Interface mutations in a nanobody designed against a DUF6966 protein

The target is a DUF6966 domain-containing protein from Pseudomonadota. The site is a mostly helical surface of aromatic, aliphatic and charged residues, bordered by a glycine-rich loop. All structures and binding effects described here are computed, not measured.

Target sequence: MGPKTQELVSVLDELASVLESDGNTYWSGWVLKVRARLLNSDYSGIELLLSAYGGMGSLNDVVLGQNNKDGVIEWKPEHTGLNERFTVLSSKAWELASAIKRSQ

Starting nanobody: EVQLVESGGGLVQAGGSLRLSCAASGFTKPILFMDWYRQAPGKQRVVVASIDSGGGTRYSNSVKGRFTISRDNAKNTVYLQMNSLKPEDTAVYYCAADTLDRSTLIVTDYWGQGTQVTVSS

Structure prediction before any mutation:
């Protein structure tokens, strides 16, 4: 496994942890699925990850730190930091996956 | 023994339709996602459609509006309805399933043998 792929796996691990901590089990499951593909040297995981970016309902549209109670959105105390960390990790994952794809 | 068995591939004229099936058996853990992938000659295998346990679907841009993934929970089977087929859809199509062990966060993936789809002009 090359160094960019190793770094991507580490980023995905952190990204899954952030998503799990906020209860976003759908996207954490997607991220863990990509991670598992890469750990098995299955580089279809790169295309799988990149397919999650762009369009409505994509990984780019995820907002963390919300509780929806009876149609009223309540923000968790840490929502700003949670979303900042998520955005950094998501952007880094995209950058690494894009770089790996270009070197193919 | 876990098995995924694809069927429904074949030769079809451009503009035509095919319906692929993937029968799943032997799973002891809940399936997280079921996907259809395709691999054209000399190219990497790429995802074309995915369906989650709740019926949510995602599609690649190249097939959106033409392909529909669906699931029959009673038959433990996933389908890919392929309409308005183009020569560039020619590929081996693979069914895949993923299970997640939430206590360990380990995902295990399972793959079918593939079914050939050939679209002639």
């Amino acid at each position: 496994m090359g160094p960019k792929t190793q770094e991507l796996v580490s980023v995905l691990d952190e990204l899954a942890s952030v998503l799990e901590s906020d209860g976003n089990t759908y996207w954490s499951g997607w991220v863990l699925k990509v991670r598992a593909r890469l750990l098995n040297s299955d580089y279809s995981g790169i295309e799988l990850l990149l397919s999650a970016y762009g369009g409505m309902g994509s990984l780019n549209d995820v907002v963390l730190g919300q509780n929806n109670k009876d149609g009223v959105i309540e923000w968790k105390p840490e929502h700003t930091g949670l979303n900042e960390r998520f955005t950094v990790l998501s952007s880094k994952a995209w950058e690494l996956a894009s770089a790996i794809k270009r070197s193919q | 023994e876990v098995q995924l068995v694809e069927s429904g591939g074949g030769l079809v004229q451009a503009g035509g339709s095919l319906r692929l099936s993937c029968a799943a058996s032997g799973f002891t853990k809940p399936i997280l996602f079921m996907d259809w992938y395709r691999q054209a000659p000399g190219k990497q295998r790429v995802v074309v459609a995915s369906i989650d346990s709740g019926g949510g679907t995602r599609y690649s841009n190249s097939v959106k509006g033409r392909f529909t993934i669906s699931r029959d929970n009673a038959k433990n089977t996933v389908y890919l309805q392929m309409n308005s087929l183009k020569p560039e859809d020619t590929a081996v199509y693979y069914c895949a399933a993923d299970t997640l062990d939430r206590s360990t966060l380990i995902v295990t993936d399972y793959w079918g043998q593939g079914t050939q789809v050939t679209v002639s002009s």

Numbering is sequential along each chain and follows no antibody scheme. The binder's antigen-binding loops are called CDR1 to CDR3. Each variant is made from and compared with the working design, the best so far, which is initially the starting nanobody.

1. Arginine 102 to serine is a predicted loss for binding. In CDR3, Arg102 forms a salt bridge with target Glu20, rests against target Thr25 and hydrogen-bonds to its backbone. Serine probably lacks the reach and charge to do the same, although the variant cannot be placed reliably.

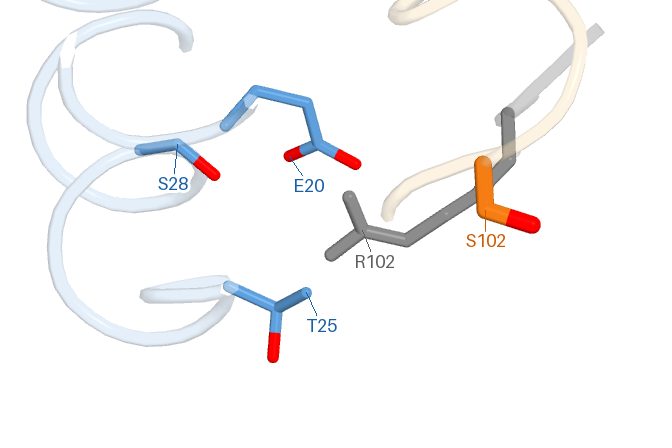
Arginine 102 to serine, with the old side chain in gray, the new one in orange, and target Glu20, Thr25 and Ser28 in blue. In every panel, a dashed line is a polar contact in that particular model; the text follows the consensus of the predictions, so the two can differ.

2. If the binder takes on aspartate 52 to serine and arginine 102 to threonine, its engagement is expected to be impaired. Asp52 in CDR2 lies against target Tyr26, and threonine cannot replace the Arg102 salt bridge. The new pose is uncertain, and the two effects cannot be separated.

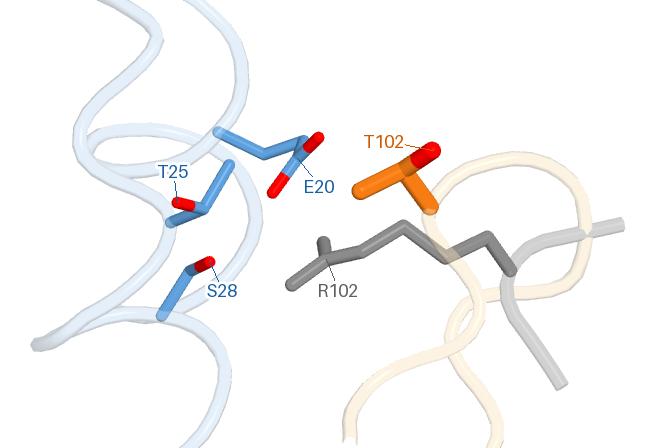
Arginine 102 to threonine, with target Glu20, Thr25 and Ser28.

3. With arginine 102 to asparagine, predicted affinity falls. No dependable pose emerges, but asparagine, like serine, offers hydrogen bonds without charge, suggesting that polarity alone is insufficient opposite target Glu20.

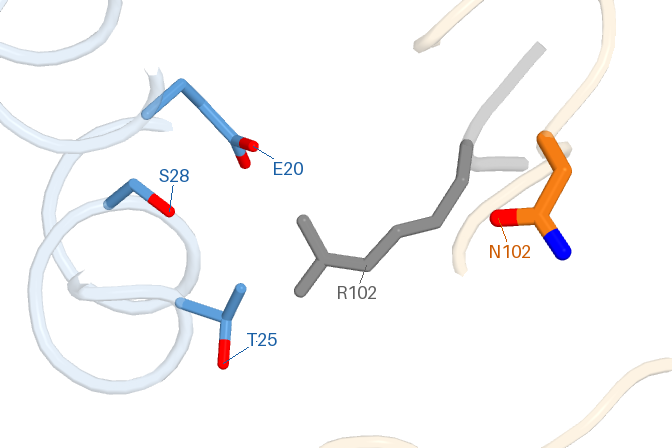
Arginine 102 to asparagine, overlaid on the earlier pose, with target Glu20, Thr25 and Ser28.

4. Phenylalanine 33 to tryptophan counts as a setback for modelled binding. Phe33 in CDR1 nestles among target Tyr26, Gly29, Trp30 and Lys33. The larger indole may not fit there, though its contacts are unresolved.

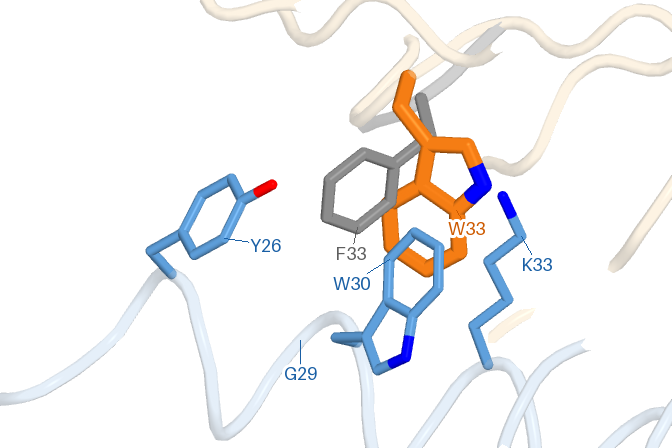
Phenylalanine 33 to tryptophan, overlaid on the earlier pose, with target Tyr26, Gly29, Trp30 and Lys33.

5. If the binder acquires arginine 58 to alanine, predicted engagement is roughly preserved. Arg58 in CDR2 leans on target Trp27 and hydrogen-bonds to the backbone of target Ser51, whereas alanine makes no persistent contact. A hydrogen bond from binder Gln44 to target Gln104 also disappears. These interactions seem dispensable here, but the mutation is not retained.

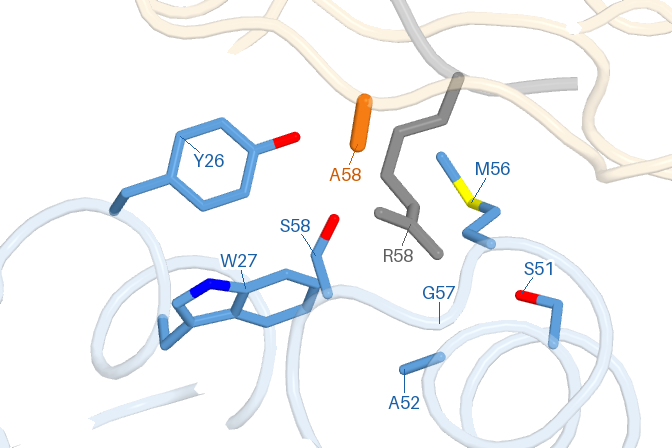
Arginine 58 to alanine, with target residues including Tyr26, Trp27 and Ser51.

6. With aspartate 98 to glutamate, computed affinity drops. Asp98 in CDR3 packs against target Lys33 and forms salt bridges with it and target Arg37. Glutamate keeps the charge, so its extra length may be responsible, but the pose is too uncertain to tell.

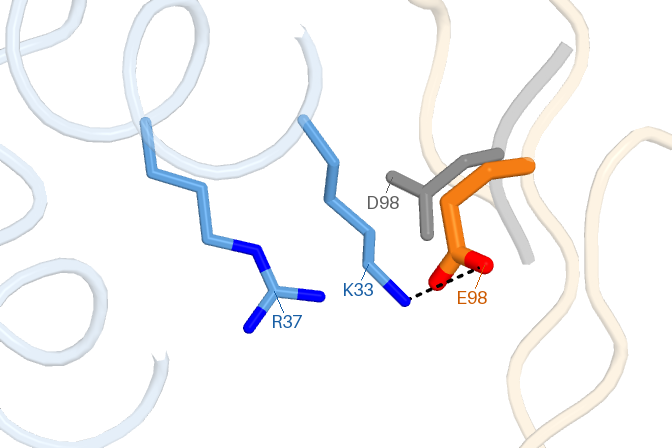
Aspartate 98 to glutamate, with target Lys33 and Arg37.

7. Leucine 32 to tyrosine together with leucine 105 to arginine is a predicted gain for binding. In CDR1, Tyr32 trades packing against target Gly29 for a hydrogen bond to the backbone of target Thr25. In CDR3, Arg105 keeps leucine's contact with target Leu32, adds salt bridges to target Asp13 and Glu20, and hydrogen-bonds to target Ser17 and the Asp13 backbone. Elsewhere, binder Arg102 gains a hydrogen bond to target Ser28, while binder Gln44, Arg45 and Asp98 lose their links to target Gln104, Asp42 and Arg37, respectively. Arginine plausibly suits an acidic patch beside a hydrophobic residue, but neither mutation is tested alone. This variant becomes the working design.

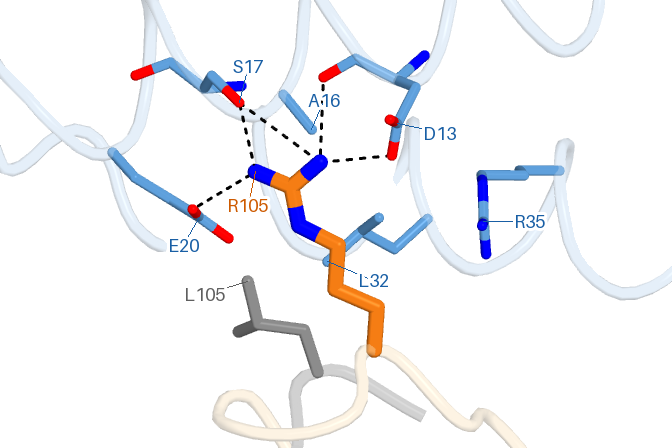
Leucine 105 to arginine, with target residues including Asp13, Ser17, Glu20 and Leu32.

8. If the binder takes on serine 50 to methionine, its engagement is expected to stay about the same. Either side chain at this CDR2 position touches target Trp30. Gains elsewhere, including binder Val46 against target Glu47, may offset losses such as the salt bridge from binder Arg105 to target Glu20. The working design keeps serine.

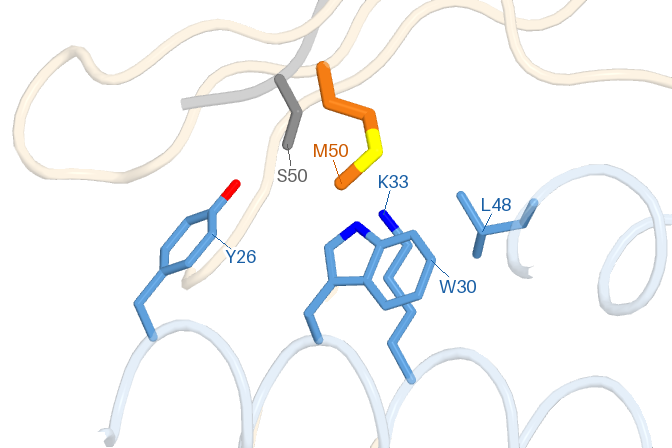
Serine 50 to methionine, with target Tyr26, Trp30, Lys33 and Leu48.

9. With phenylalanine 33 to tyrosine and arginine 102 to asparagine, predicted affinity falls sharply. The ring that lay against target Trp30 acquires a hydroxyl, and target Glu20 loses a charged partner. No trustworthy pose results. Asparagine is already unfavorable in variant 3, so tyrosine's share is unknown.

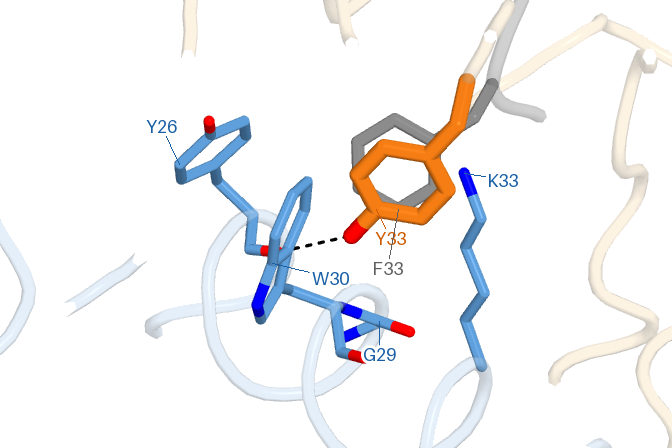
Phenylalanine 33 to tyrosine, with target Tyr26, Gly29, Trp30 and Lys33.

10. Aspartate 98 to tyrosine is a loss for computed binding. Tyrosine still packs against target Lys33 and adds a hydrogen bond to target Arg37, but forfeits the Lys33 salt bridge. Binder Arg102 also loses its hydrogen bonds to target Thr25 and Ser28, and binder Arg105 its bridge to target Glu20, suggesting that the bulky ring disturbs CDR3.

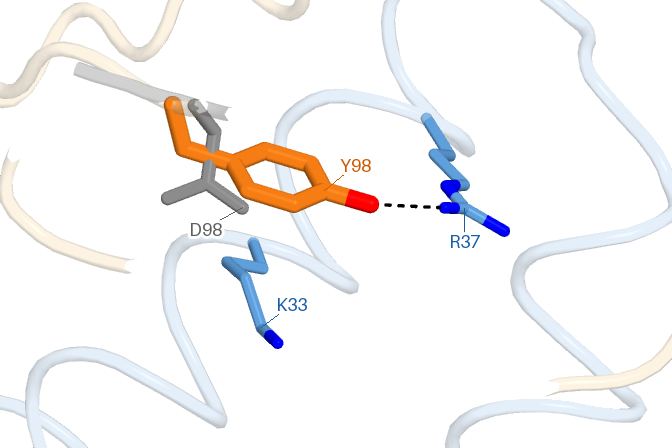
Aspartate 98 to tyrosine, with target Lys33 and Arg37.

11. If the binder acquires leucine 100 to valine, modelled engagement is impaired. Leu100 in CDR3 sits against target Leu32, which the shorter valine only grazes. This hydrophobic contact appears to need leucine's reach.

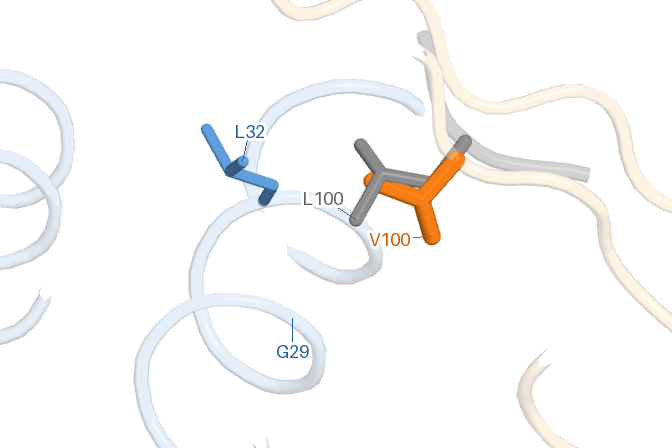
Leucine 100 to valine, with target Gly29 and Leu32.

12. With aspartate 109 to glutamate, predicted affinity rises. This CDR3 residue keeps its salt bridge to target Arg37 and now packs against both that residue and target Lys33. The added methylene probably improves the fit against these long side chains, even though binder Ser50 and Arg58 loosen from target Trp30 and Ala52, respectively. Glu109 joins the working design.

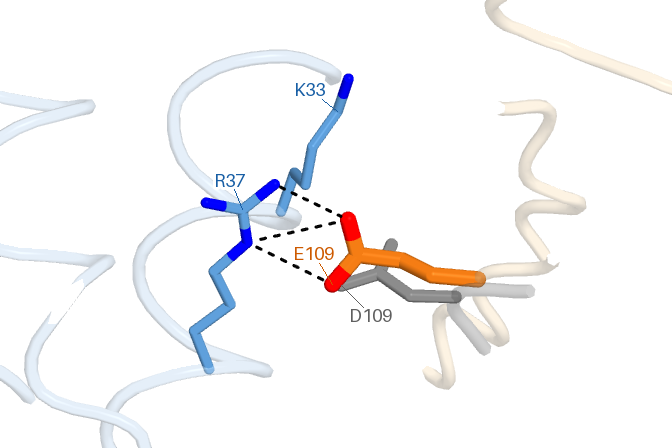
Aspartate 109 to glutamate, with target Lys33 and Arg37.

13. Aspartate 52 to asparagine with glutamate 109 to arginine is a large predicted loss. The first neutralizes the residue beside target Tyr26, and the second puts a positive charge where glutamate met target Lys33 and Arg37. Repulsion is plausible, but the pose is unreliable and this variant isolates neither mutation.

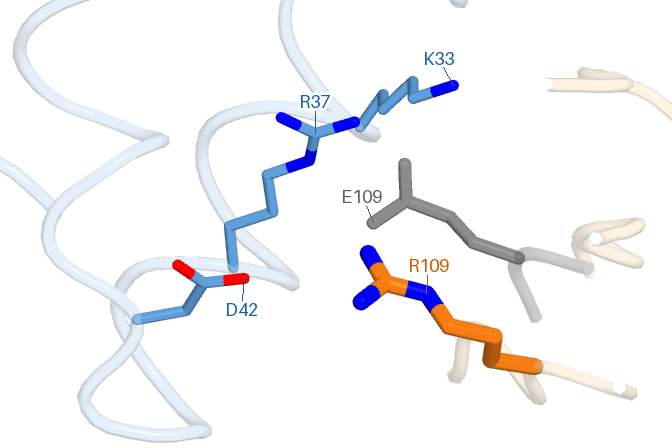
Glutamate 109 to arginine, with target Lys33, Arg37 and Asp42.

14. If the binder takes on aspartate 98 to histidine and arginine 102 to asparagine, its engagement is expected to be severely impaired. The original residues form salt bridges to target Lys33 and Glu20, respectively. Removing both may explain the result, although the new contacts cannot be established.

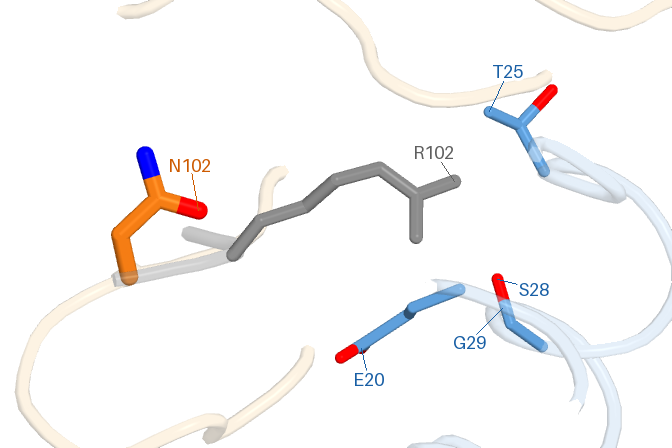
Arginine 102 to asparagine, with target Glu20, Thr25, Ser28 and Gly29.

15. With phenylalanine 33 to isoleucine and arginine 58 to serine, computed affinity drops steeply. Ile33 merely brushes target Tyr26, Gly29 and Trp30 and no longer meets target Lys33. Ser58 touches and hydrogen-bonds to target Tyr26 but gives up target Trp27 and Ser51. New contacts from binder Tyr32 and Tyr37 do not compensate. Since removing Arg58 is tolerated in variant 5, the lost ring is the likelier cause, though it is not isolated.

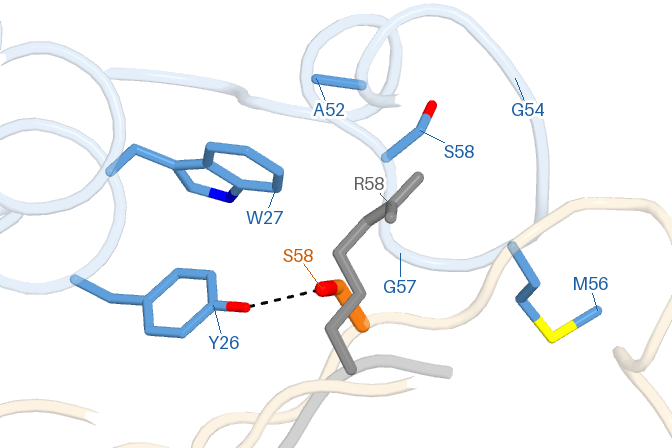
Arginine 58 to serine, with target residues including Tyr26 and Trp27.

16. Serine 50 to proline is a large gain for predicted binding. Ser50 by now only skims target Tyr26 and Trp30, whereas proline packs against Trp30, which binder Val47 ceases to touch. Methionine also reaches Trp30 in variant 8 without benefit, so contact alone does not explain the gain. Proline's compact ring may fit better or stiffen CDR2. Pro50 enters the working design.

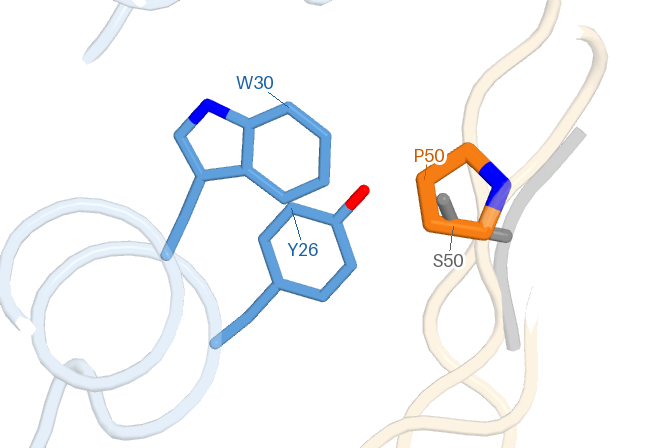
Serine 50 to proline, with target Tyr26 and Trp30.

17. If the binder acquires arginine 58 to glutamine and valine 107 to isoleucine, modelled engagement is greatly weakened. Gln58 lies against target Tyr26 and Trp27 and hydrogen-bonds to the target backbone at Gly57 instead of Ser51 and Gly54. In CDR3, Ile107 keeps valine's contacts with target Leu32, Lys33 and Ala36, but binder Asp98 and Glu109 stop packing against Lys33. Crowding by isoleucine is possible, though either mutation could be responsible.

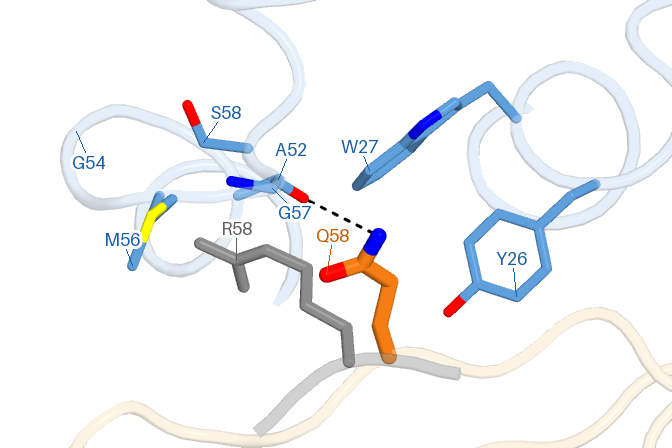
Arginine 58 to glutamine, with target residues including Tyr26, Trp27, Gly54 and Gly57.

18. With glutamate 109 to arginine alone, predicted affinity falls sharply. The complex cannot be modelled with confidence, but the mutation removes an acidic partner of target Arg37 and probably repels both that residue and target Lys33. This reversal could also account for variant 13.

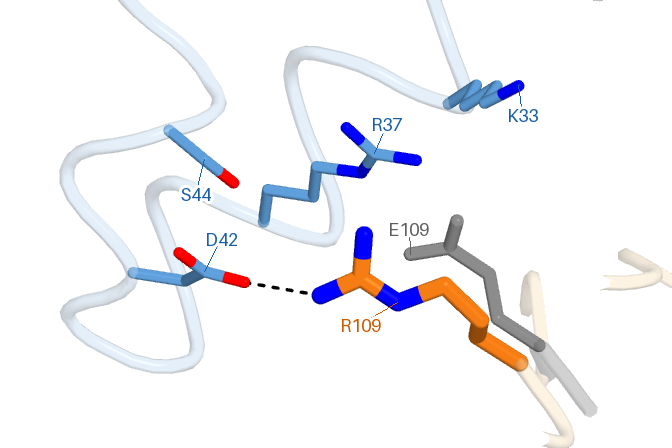
Glutamate 109 to arginine, with target Lys33, Arg37, Asp42 and Ser44.

The best design overall is variant 16, which carries leucine 32 to tyrosine, serine 50 to proline, leucine 105 to arginine and aspartate 109 to glutamate. Its interface is modelled with confidence, and it is predicted to bind far better than the starting nanobody.

Final sequence: EVQLVESGGGLVQAGGSLRLSCAASGFTKPIYFMDWYRQAPGKQRVVVAPIDSGGGTRYSNSVKGRFTISRDNAKNTVYLQMNSLKPEDTAVYYCAADTLDRSTRIVTEYWGQGTQVTVSS

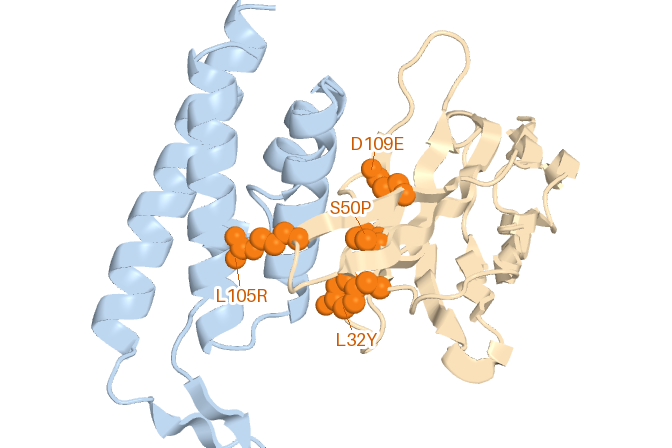
The final complex, with the target in pale blue, the binder in pale orange and the side chains that differ from the start as orange spheres.

Against this target, the predictions favor close nonpolar packing flanked by matched charges. The target surface around Tyr26 and Trp30 suits phenylalanine at binder position 33 and proline at 50. Target Leu32 is met by binder Leu100 and Val107. The basic target residues Lys33 and Arg37 favor acids of particular lengths, aspartate at binder position 98 and glutamate at 109. The acidic patch at target Asp13 and Glu20 favors binder Arg102 and apparently Arg105, whose benefit is seen only together with binder Tyr32.

The predictions disfavor enlarging binder Phe33, shortening Leu100, replacing Asp98 with larger residues, exchanging Arg102 for short neutral ones and, especially, placing a positive charge at 109. Binder position 58 is ambiguous: alanine is tolerated in the starting design, but serine and glutamine appear only in double mutants with much weaker predicted binding.